# Design review: a nanobody against a Bacillota replicase

Target, a Bacillota replicase or possibly one domain of it: MGMDIYVGARGSGKTATLIKKSAETGAYILVATKFQAHAVYKQAKEMEYDIPFPLTVSEFFTRDKYFDNSYMKDHGLLIDELRSVLDIAFCGIPIHGATLNLDSLTDIKYLNPDERVSAVDESEQE

Starting nanobody (VHH): QVQLVESGGGLVQAEGSLRLSCLVSGDIFSFQLMGWYRQAPGKQREFVARIYSDGEIDYADSVRGRFTISKDNSKKTLYLQMGSLQPEDTAVYYCRLDSFGLYWGQGTQVTVSS

A model of the two together, with the target as the first chain:
């Protein structure tokens, strides 16, 4: 089973897409901070979706490194703002690059067609 | 393993009051939120009230000012104090816990007669 990757500028609907998928699957959305967790949950409520309350990186790894959590293994995870999550997970160590094996992905989905890199956008939603 | 047991439901006249309890058992290291939902016959389950781990509280508009959610961490119990009850509040009330997994109780019936 591959992983979907959603790519788009701020305000392109990335978080809303994850909220819909979280509601469909029961998967937790993993975010970098508690502020982000509340913002995502508020957005889900406004969209009238029932989702698990999003988890932070800190909560996930502090929960007991050896804990066998069948719910999360059964439902999986969704990651919002991948760069921010990685920054926290690796204690702010700069990450200079990464690779993805396309054969292991279900799809790379570009939100807002033709958008690959955009000017800075101050919008926080959709 | 986590279990939720609701109690305190029953039959009450309009304008009456009830207090629901939800006992949480099992090993719980932390939680993201706890809450109450309800389902009337022939309708979908709807949100009633929730309390976050930091103590912030949300209510559905239909119950705001009439219902009060609270918890007692030492007793591992969530409460819903329901006042000014109306026939429209008739439903099965469910306790929900979000603690690295979603857990629901079996529900307790609340019936409000006119």
């Amino acid at each position: 089973m591959g992983m979907d990757i959603y790519v788009g500028a701020r305000g392109s609907g990335k978080t809303a897409t994850l909220i819909k998928k979280s509601a469909e699957t029961g998967a937790y959305i993993l975010v970098a901070t508690k502020f982000q967790a509340h913002a995502v949950y508020k957005q889900a409520k406004e969209m009238e979706y029932d989702i698990p309350f999003p988890l932070t990186v800190s909560e996930f790894f502090t929960r007991d490194k050896y804990f066998d959590n069948s719910y999360m293994k059964d439902h999986g995870l969704l990651i919002d703002e991948l760069r921010s999550v990685l920054d926290i997970a690796f204690c702010g160590i700069p990450i200079h690059g990464a690779t993805l094996n396309l054969d292991s992905l279900t799809d790379i989905k570009y939100l807002n067609p033709d958008e690959r890199v955009s000017a800075v956008d101050e919008s926080e939603q959709e | 393993q986590v279990q939720l047991v609701e109690s305190g439901g029953g039959l009450v006249q309009a304008e009456g009051s009830l207090r629901l309890s939800c006992l949480v058992s099992g090993d719980i290291f932390s939680f993201q939120l706890m809450g109450w939902y309800r389902q009337a016959p022939g309708k979908q389950r709807e949100f009633v009230a929730r309390i976050y781990s930091d103590g912030e509280i949300d209510y559905a508009d239909s119950v705001r000012g009439r219902f009060t959610i609270s918890k007692d961490n030492s007793k591992k119990t969530l409460y819903l104090q329901m006042g000014s009850l109306q026939p429209e509040d008739t439903a099965v009330y469910y306790c929900r816990l979000d603690s690295f997994g979603l857990y629901w109780g079996q529900g307790t019936q609340v019936t409000v007669s006119s």

Residues are numbered sequentially along each chain, not by an antibody convention. All structures and binding outcomes described here come from computation rather than measurement.

The site combines helix, strand and loop residues of the target. In the starting model, CDR1 and CDR2 cover target Y41 and F53, and CDR2 also meets target H38 and K45. CDR3 hydrogen bonds to target Y28, forms a salt bridge from binder R96 to target D50, and rests against target P52, L55 and Y71. Each trial is compared with the parent sequence, meaning the best design up to that point.

## CDR2 beside target K34

In trial 1, S53E is predicted to strengthen binding. Binder S53 only grazes target K34, whereas the longer, negatively charged glutamate forms a salt bridge with it. The new carboxylate also lies near target E59, but the attraction to the lysine appears to outweigh that repulsion. S53E joins the parent sequence.

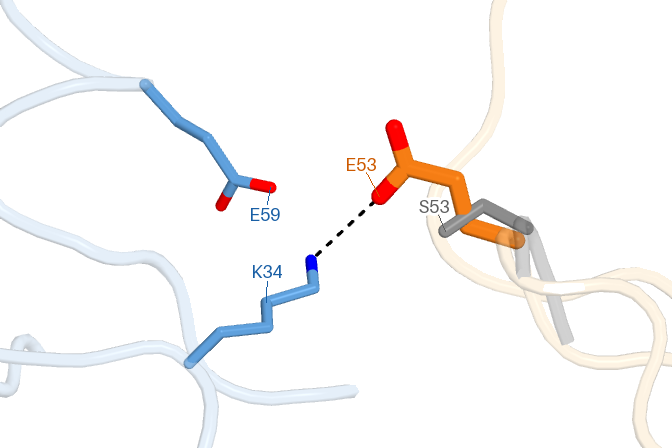
S53E beside target K34 and E59, with the old side chain in gray, the new one in orange and target residues in blue. Throughout, dashed lines are the polar contacts of just the one model drawn; the text follows the consensus of the predictions, so the two can differ.

## CDR3 and the surface around target Y41

Trial 2, S99W+L102Y, is predicted to impair binding severely. In the parent, binder S99 brushes target Y28 and F67, and binder L102 lies against target P52 and Y71, all in CDR3's part of the site. The variant has no reliable bound model. Two larger aromatic side chains may crowd the loop, though their effects cannot be separated, and neither is kept.

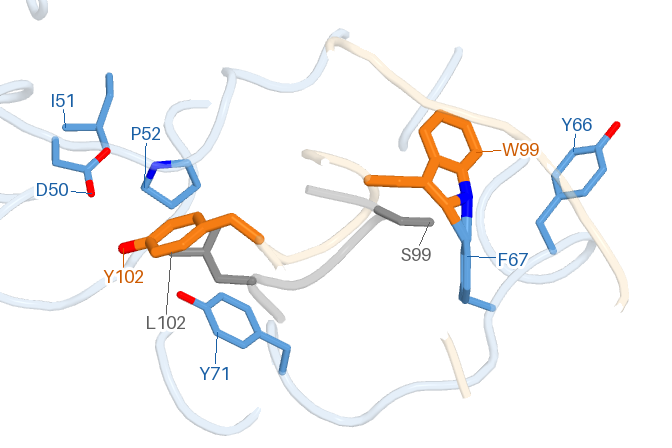
S99W+L102Y among target D50, I51, P52, Y66, F67 and Y71.

R50K+L102F, in trial 3, is computed to be strongly unfavorable. Binder R50 in CDR2 both hydrogen bonds to target Y41 and rests on it. Lysine retains the charge but lacks arginine's flat guanidinium group, while phenylalanine puts a rigid ring where binder L102 meets target P52 and Y71. Either could be responsible, since no dependable pose emerges, and the parent stands.

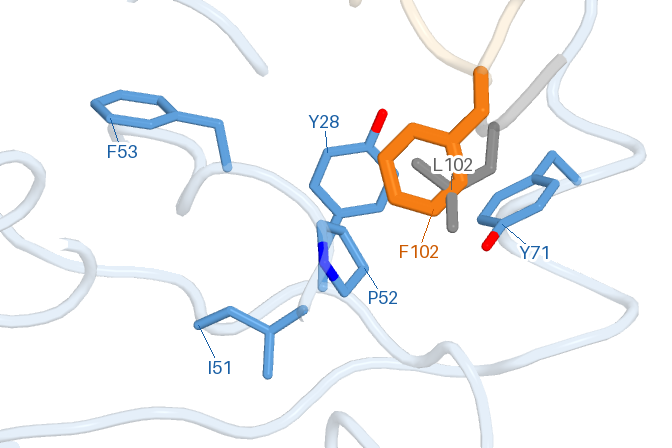
The L102F change near target Y28, I51, P52, F53 and Y71.

Trial 4 introduces L33W+R50Y, which is predicted to weaken binding greatly. Binder L33 in CDR1 sits against target Y41 and F53, and binder R50 shares the Y41 contact. Tyrosine would remove a positive charge near target K45, but bringing two rings to the same target side chain may demand too much room. The variant cannot be placed with confidence and is dropped.

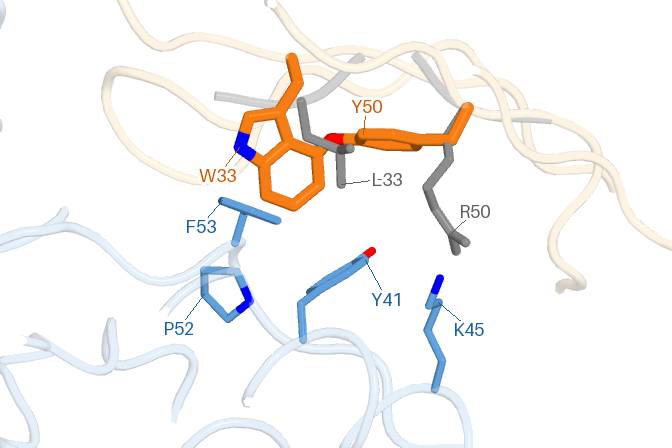
L33W+R50Y overlaid on the parent's pose, with target Y41, K45, P52 and F53.

## CDR2 along target H38, Y41 and K45

For trial 5, D54G+D58Y is predicted to impair binding sharply, and it is not retained. Binder D54 makes only slight contact with target H38, while binder D58 forms a salt bridge with target K45. Tyrosine cannot supply that charge pairing, and glycine may loosen the loop. With no trustworthy pose, both remain possible explanations.

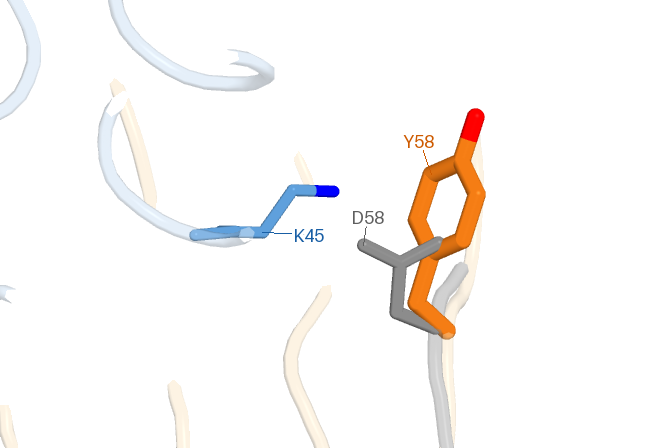
The D58Y change overlaid on the parent's pose, next to target K45.

Y52I, in trial 6, leaves predicted binding about the same. Binder Y52 contacts target H38, Y41 and F53 and hydrogen bonds to target K45; isoleucine keeps only the Y41 and F53 contacts. Elsewhere, binder Y37 gains a hydrogen bond to target D50 and binder L102 reaches target Y28, while binder I28 loses touch with target F67. Gains and losses seem to cancel, and the parent keeps its tyrosine.

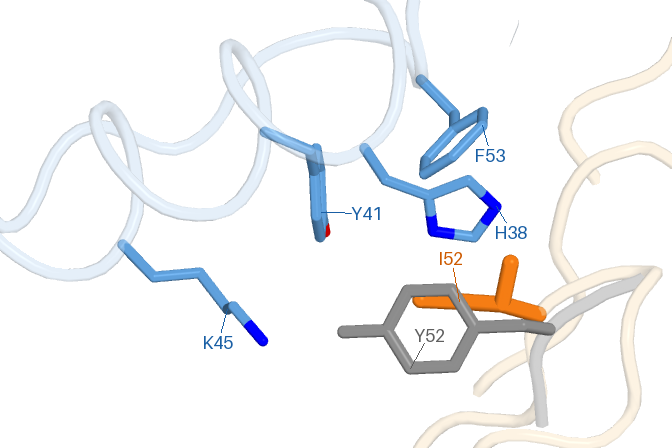
Y52I with target H38, Y41, K45 and F53.

## CDR3 and CDR1 around target L55 and E59

In trial 7, F100E is computed to be highly unfavorable. The ring of binder F100 in CDR3 lies against target L55, E59, R63 and F67, and its backbone hydrogen bonds to target Y28. Glutamate might in principle pair with R63, but it gives up a broad nonpolar surface and would bring negative charge toward E59. That probably explains why no convincing complex is found. Phenylalanine stays.

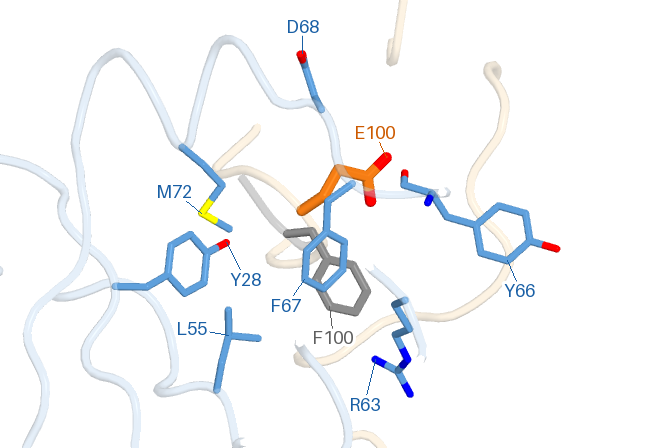
F100E among target Y28, L55, R63, Y66, F67, D68 and M72.

Trial 8, G26A+Q32H in CDR1, is predicted to improve binding substantially. Like the glutamine before it, binder H32 rests on target F53 and L55, and it adds a hydrogen bond to target E59. A compact ring that can donate a hydrogen bond suits this boundary between nonpolar and acidic surface. Binder position 26 has no stable target contact before or after, although alanine could stiffen the loop, so the gain belongs to the pair. Binder R96 loses its hydrogen bond to the backbone of target I51. Both changes enter the parent sequence.

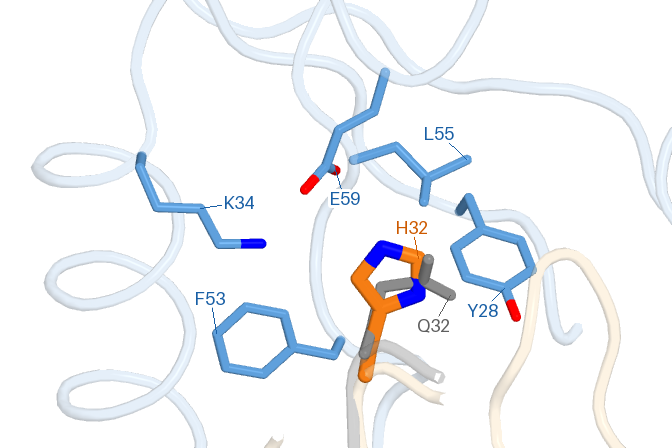
The Q32H change with target Y28, K34, F53, L55 and E59.

H32Y+F100Y, in trial 9, is predicted to weaken binding markedly and is set aside. Tyrosine at binder position 32 is longer than histidine and may be unable to fit against target F53 and L55 while bonding to E59. At binder position 100, it adds a hydroxyl to an already closely surrounded ring. There is no credible pose to distinguish these effects.

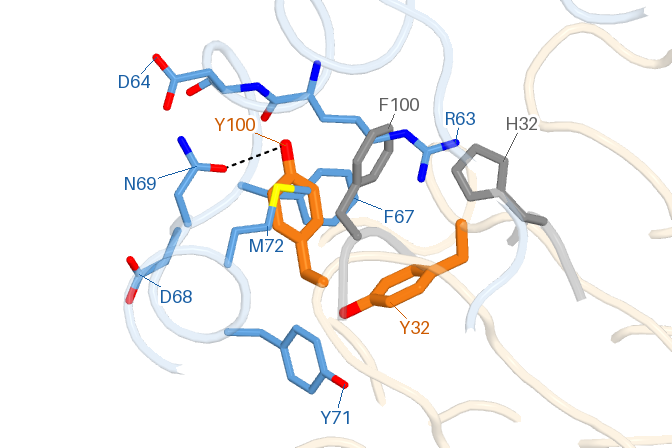
H32Y+F100Y, with target R63, D64, F67, D68, N69, Y71 and M72 drawn.

Trial 10 takes F100Y alone, which has essentially no effect on predicted binding. Binder Y100 keeps the backbone hydrogen bond to target Y28 and the contacts with target L55, R63 and F67, exchanging E59 for M72. Either ring appears acceptable here, which implicates H32Y, alone or in combination, in the previous trial's loss. The parent retains F100.

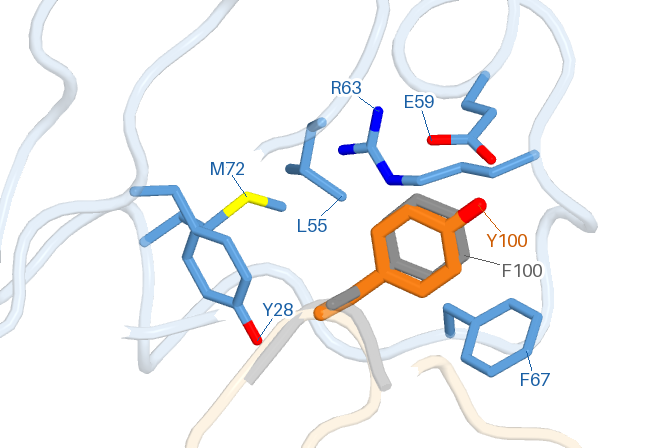
F100Y with target Y28, L55, E59, R63, F67 and M72.

## CDR3 and CDR1 around target Y28 and F53

G101K, in trial 11, is predicted to impair binding heavily. The backbone hydrogen bond from binder position 101 to target Y28 survives, and the lysine adds contact with target Y71, while binder H32 loses contact with target L55. These small shifts do not explain so large an effect. CDR3 may depend on glycine's backbone freedom, and glycine is kept.

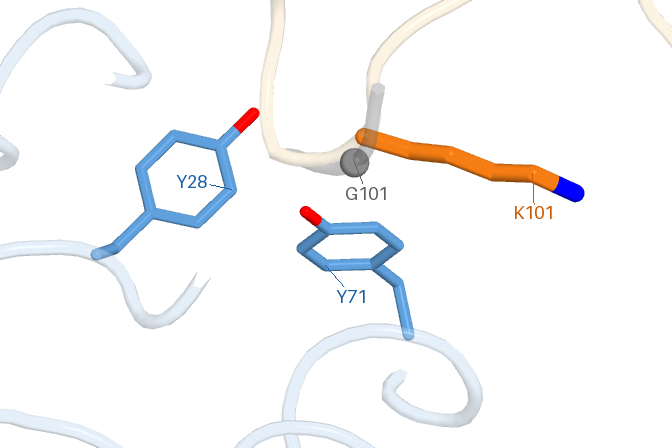
G101K beside target Y28 and Y71.

In trial 12, S99R is computed to be very unfavorable, so serine remains. Binder S99 has only light contact with target Y28 and F67, and the arginine variant yields no reliable pose. Together with the tryptophan-containing variant of trial 2, this suggests that the position has little room despite its sparse contacts.

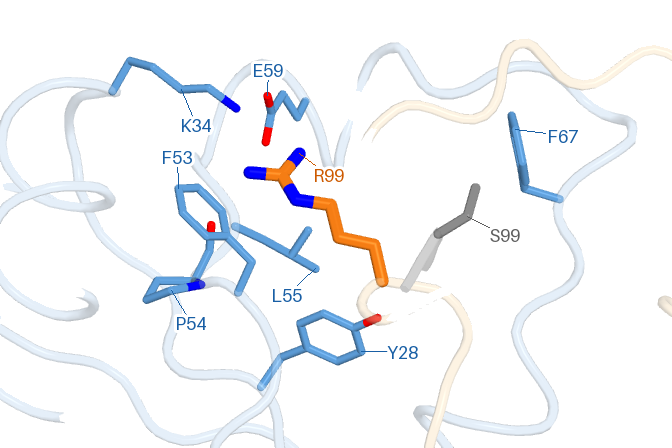
S99R overlaid on the parent's pose, among target Y28, K34, F53, P54, L55, E59 and F67.

Trial 13 combines L33M+D98E and is predicted to weaken binding considerably. Methionine replaces the branched binder L33 against target Y41 and F53 with a more flexible chain. Glutamate lengthens binder D98, which rests on target Y28 and hydrogen bonds to both that residue and the backbone of target F53. Conservative as the changes are, the bound arrangement becomes uncertain, and neither is adopted.

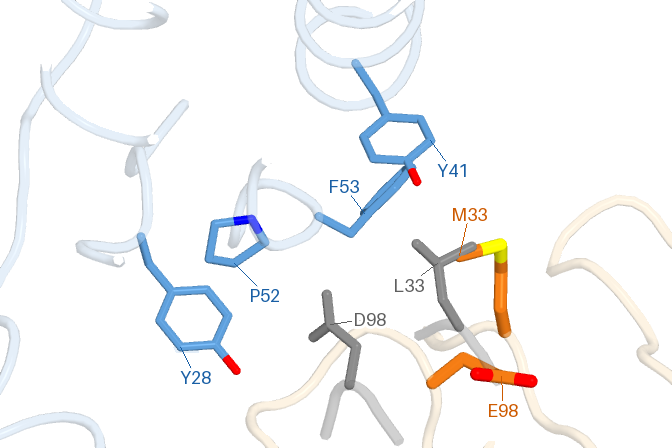
L33M+D98E with target Y28, Y41, P52 and F53.

With H32E+L102I, trial 14 is predicted to impair binding severely, and the parent is unchanged. Glutamate at binder position 32 would face target E59 with a like charge in place of a hydrogen bond donor. Isoleucine at binder position 102 alters the shape presented to target P52 and Y71. Repulsion is a plausible cause, but no dependable model or single change confirms it.

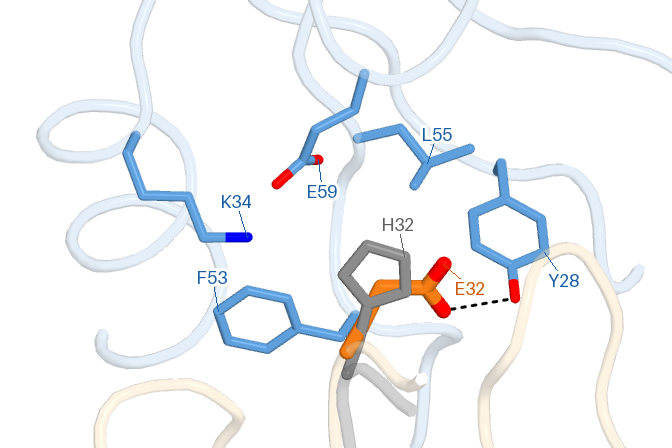
The H32E change near target Y28, K34, F53, L55 and E59.

D98E alone, in trial 15, is computed to be strongly unfavorable and is also dropped. No convincing pose is found, although the charge is unchanged. The likely reason is reach: an extra methylene would displace the carboxylate from target Y28 and the F53 backbone. This change could account for trial 13 by itself, leaving the effect of L33M unknown.

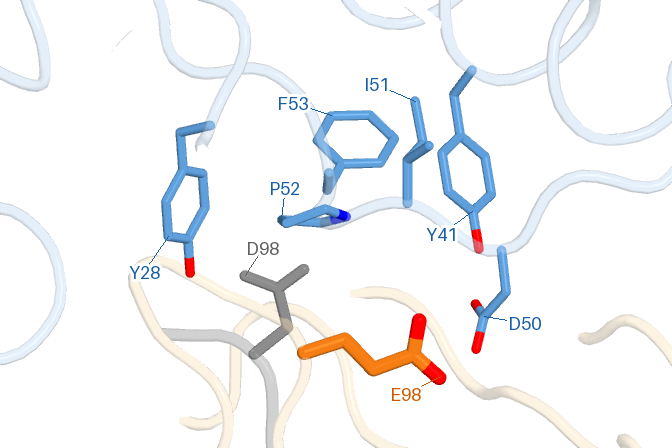
D98E overlaid on the parent's pose, with target Y28, Y41, D50, I51, P52 and F53.

## CDR2 between target H38 and F53

Trial 16 applies Y52I to the parent that now carries G26A+Q32H, and here it is predicted to strengthen binding. Isoleucine again keeps the contacts with target Y41 and F53 and gives up the hydrogen bond to target K45. This time, binder E53 settles against target K34 and H38 and hydrogen bonds to H38, while binder R50 is no longer close to the like charge of K45. The smaller side chain may let CDR2 seat better, but the contrast with trial 6 suggests that this benefit depends on the CDR1 sequence. Y52I is carried forward.

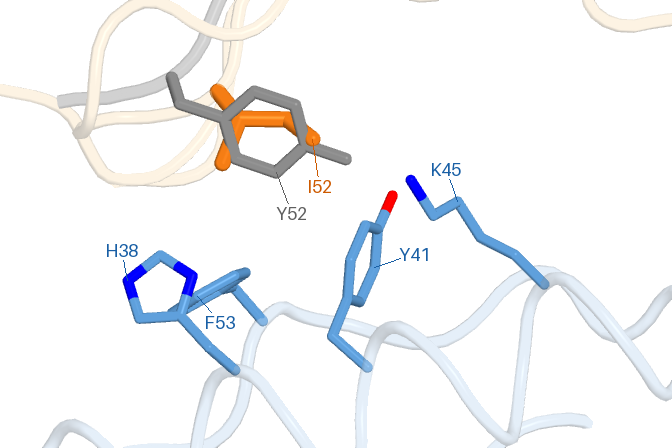
Y52I in the G26A+Q32H background, with target H38, Y41, K45 and F53.

## The interface as a whole

The best design carries G26A+Q32H+Y52I+S53E. Its interface is modelled with confidence, and it is predicted to bind far more strongly than the starting nanobody.

Final sequence: QVQLVESGGGLVQAEGSLRLSCLVSADIFSFHLMGWYRQAPGKQREFVARIIEDGEIDYADSVRGRFTISKDNSKKTLYLQMGSLQPEDTAVYYCRLDSFGLYWGQGTQVTVSS

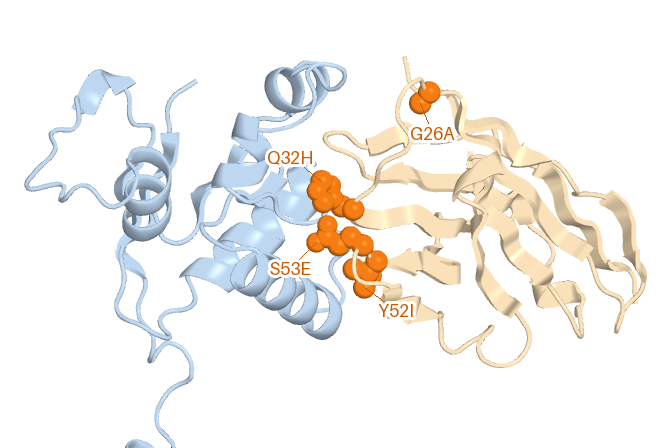
The final complex, with the target in pale blue, the binder in pale orange and side chains that differ from the start as orange spheres.

The predictions favor moderately sized nonpolar side chains over target Y41 and F53, supplied by binder L33 and, with this CDR1, I52. Binder R50 adds a hydrogen bond to Y41, and binder H32, introduced together with A26, bridges target F53 and E59. Around this center they favor complementary charges: binder E53 for target K34, binder E56 and D58 for target K45, and binder R96 for target D50. Of these pairings, only the first is tested by a single change.

In CDR3, the predictions favor the short acid D98 against target Y28 and the F53 backbone, a small residue at binder position 99, phenylalanine or tyrosine at 100, and glycine at 101. Binder L102 covers target P52 and Y71, though its replacements are tested only in pairs. The changes to avoid, on this computed evidence, are lengthening binder D98, putting long or bulky side chains at 99 or 101, replacing the ring at 100 with an acid, and probably placing tyrosine or glutamate at 32.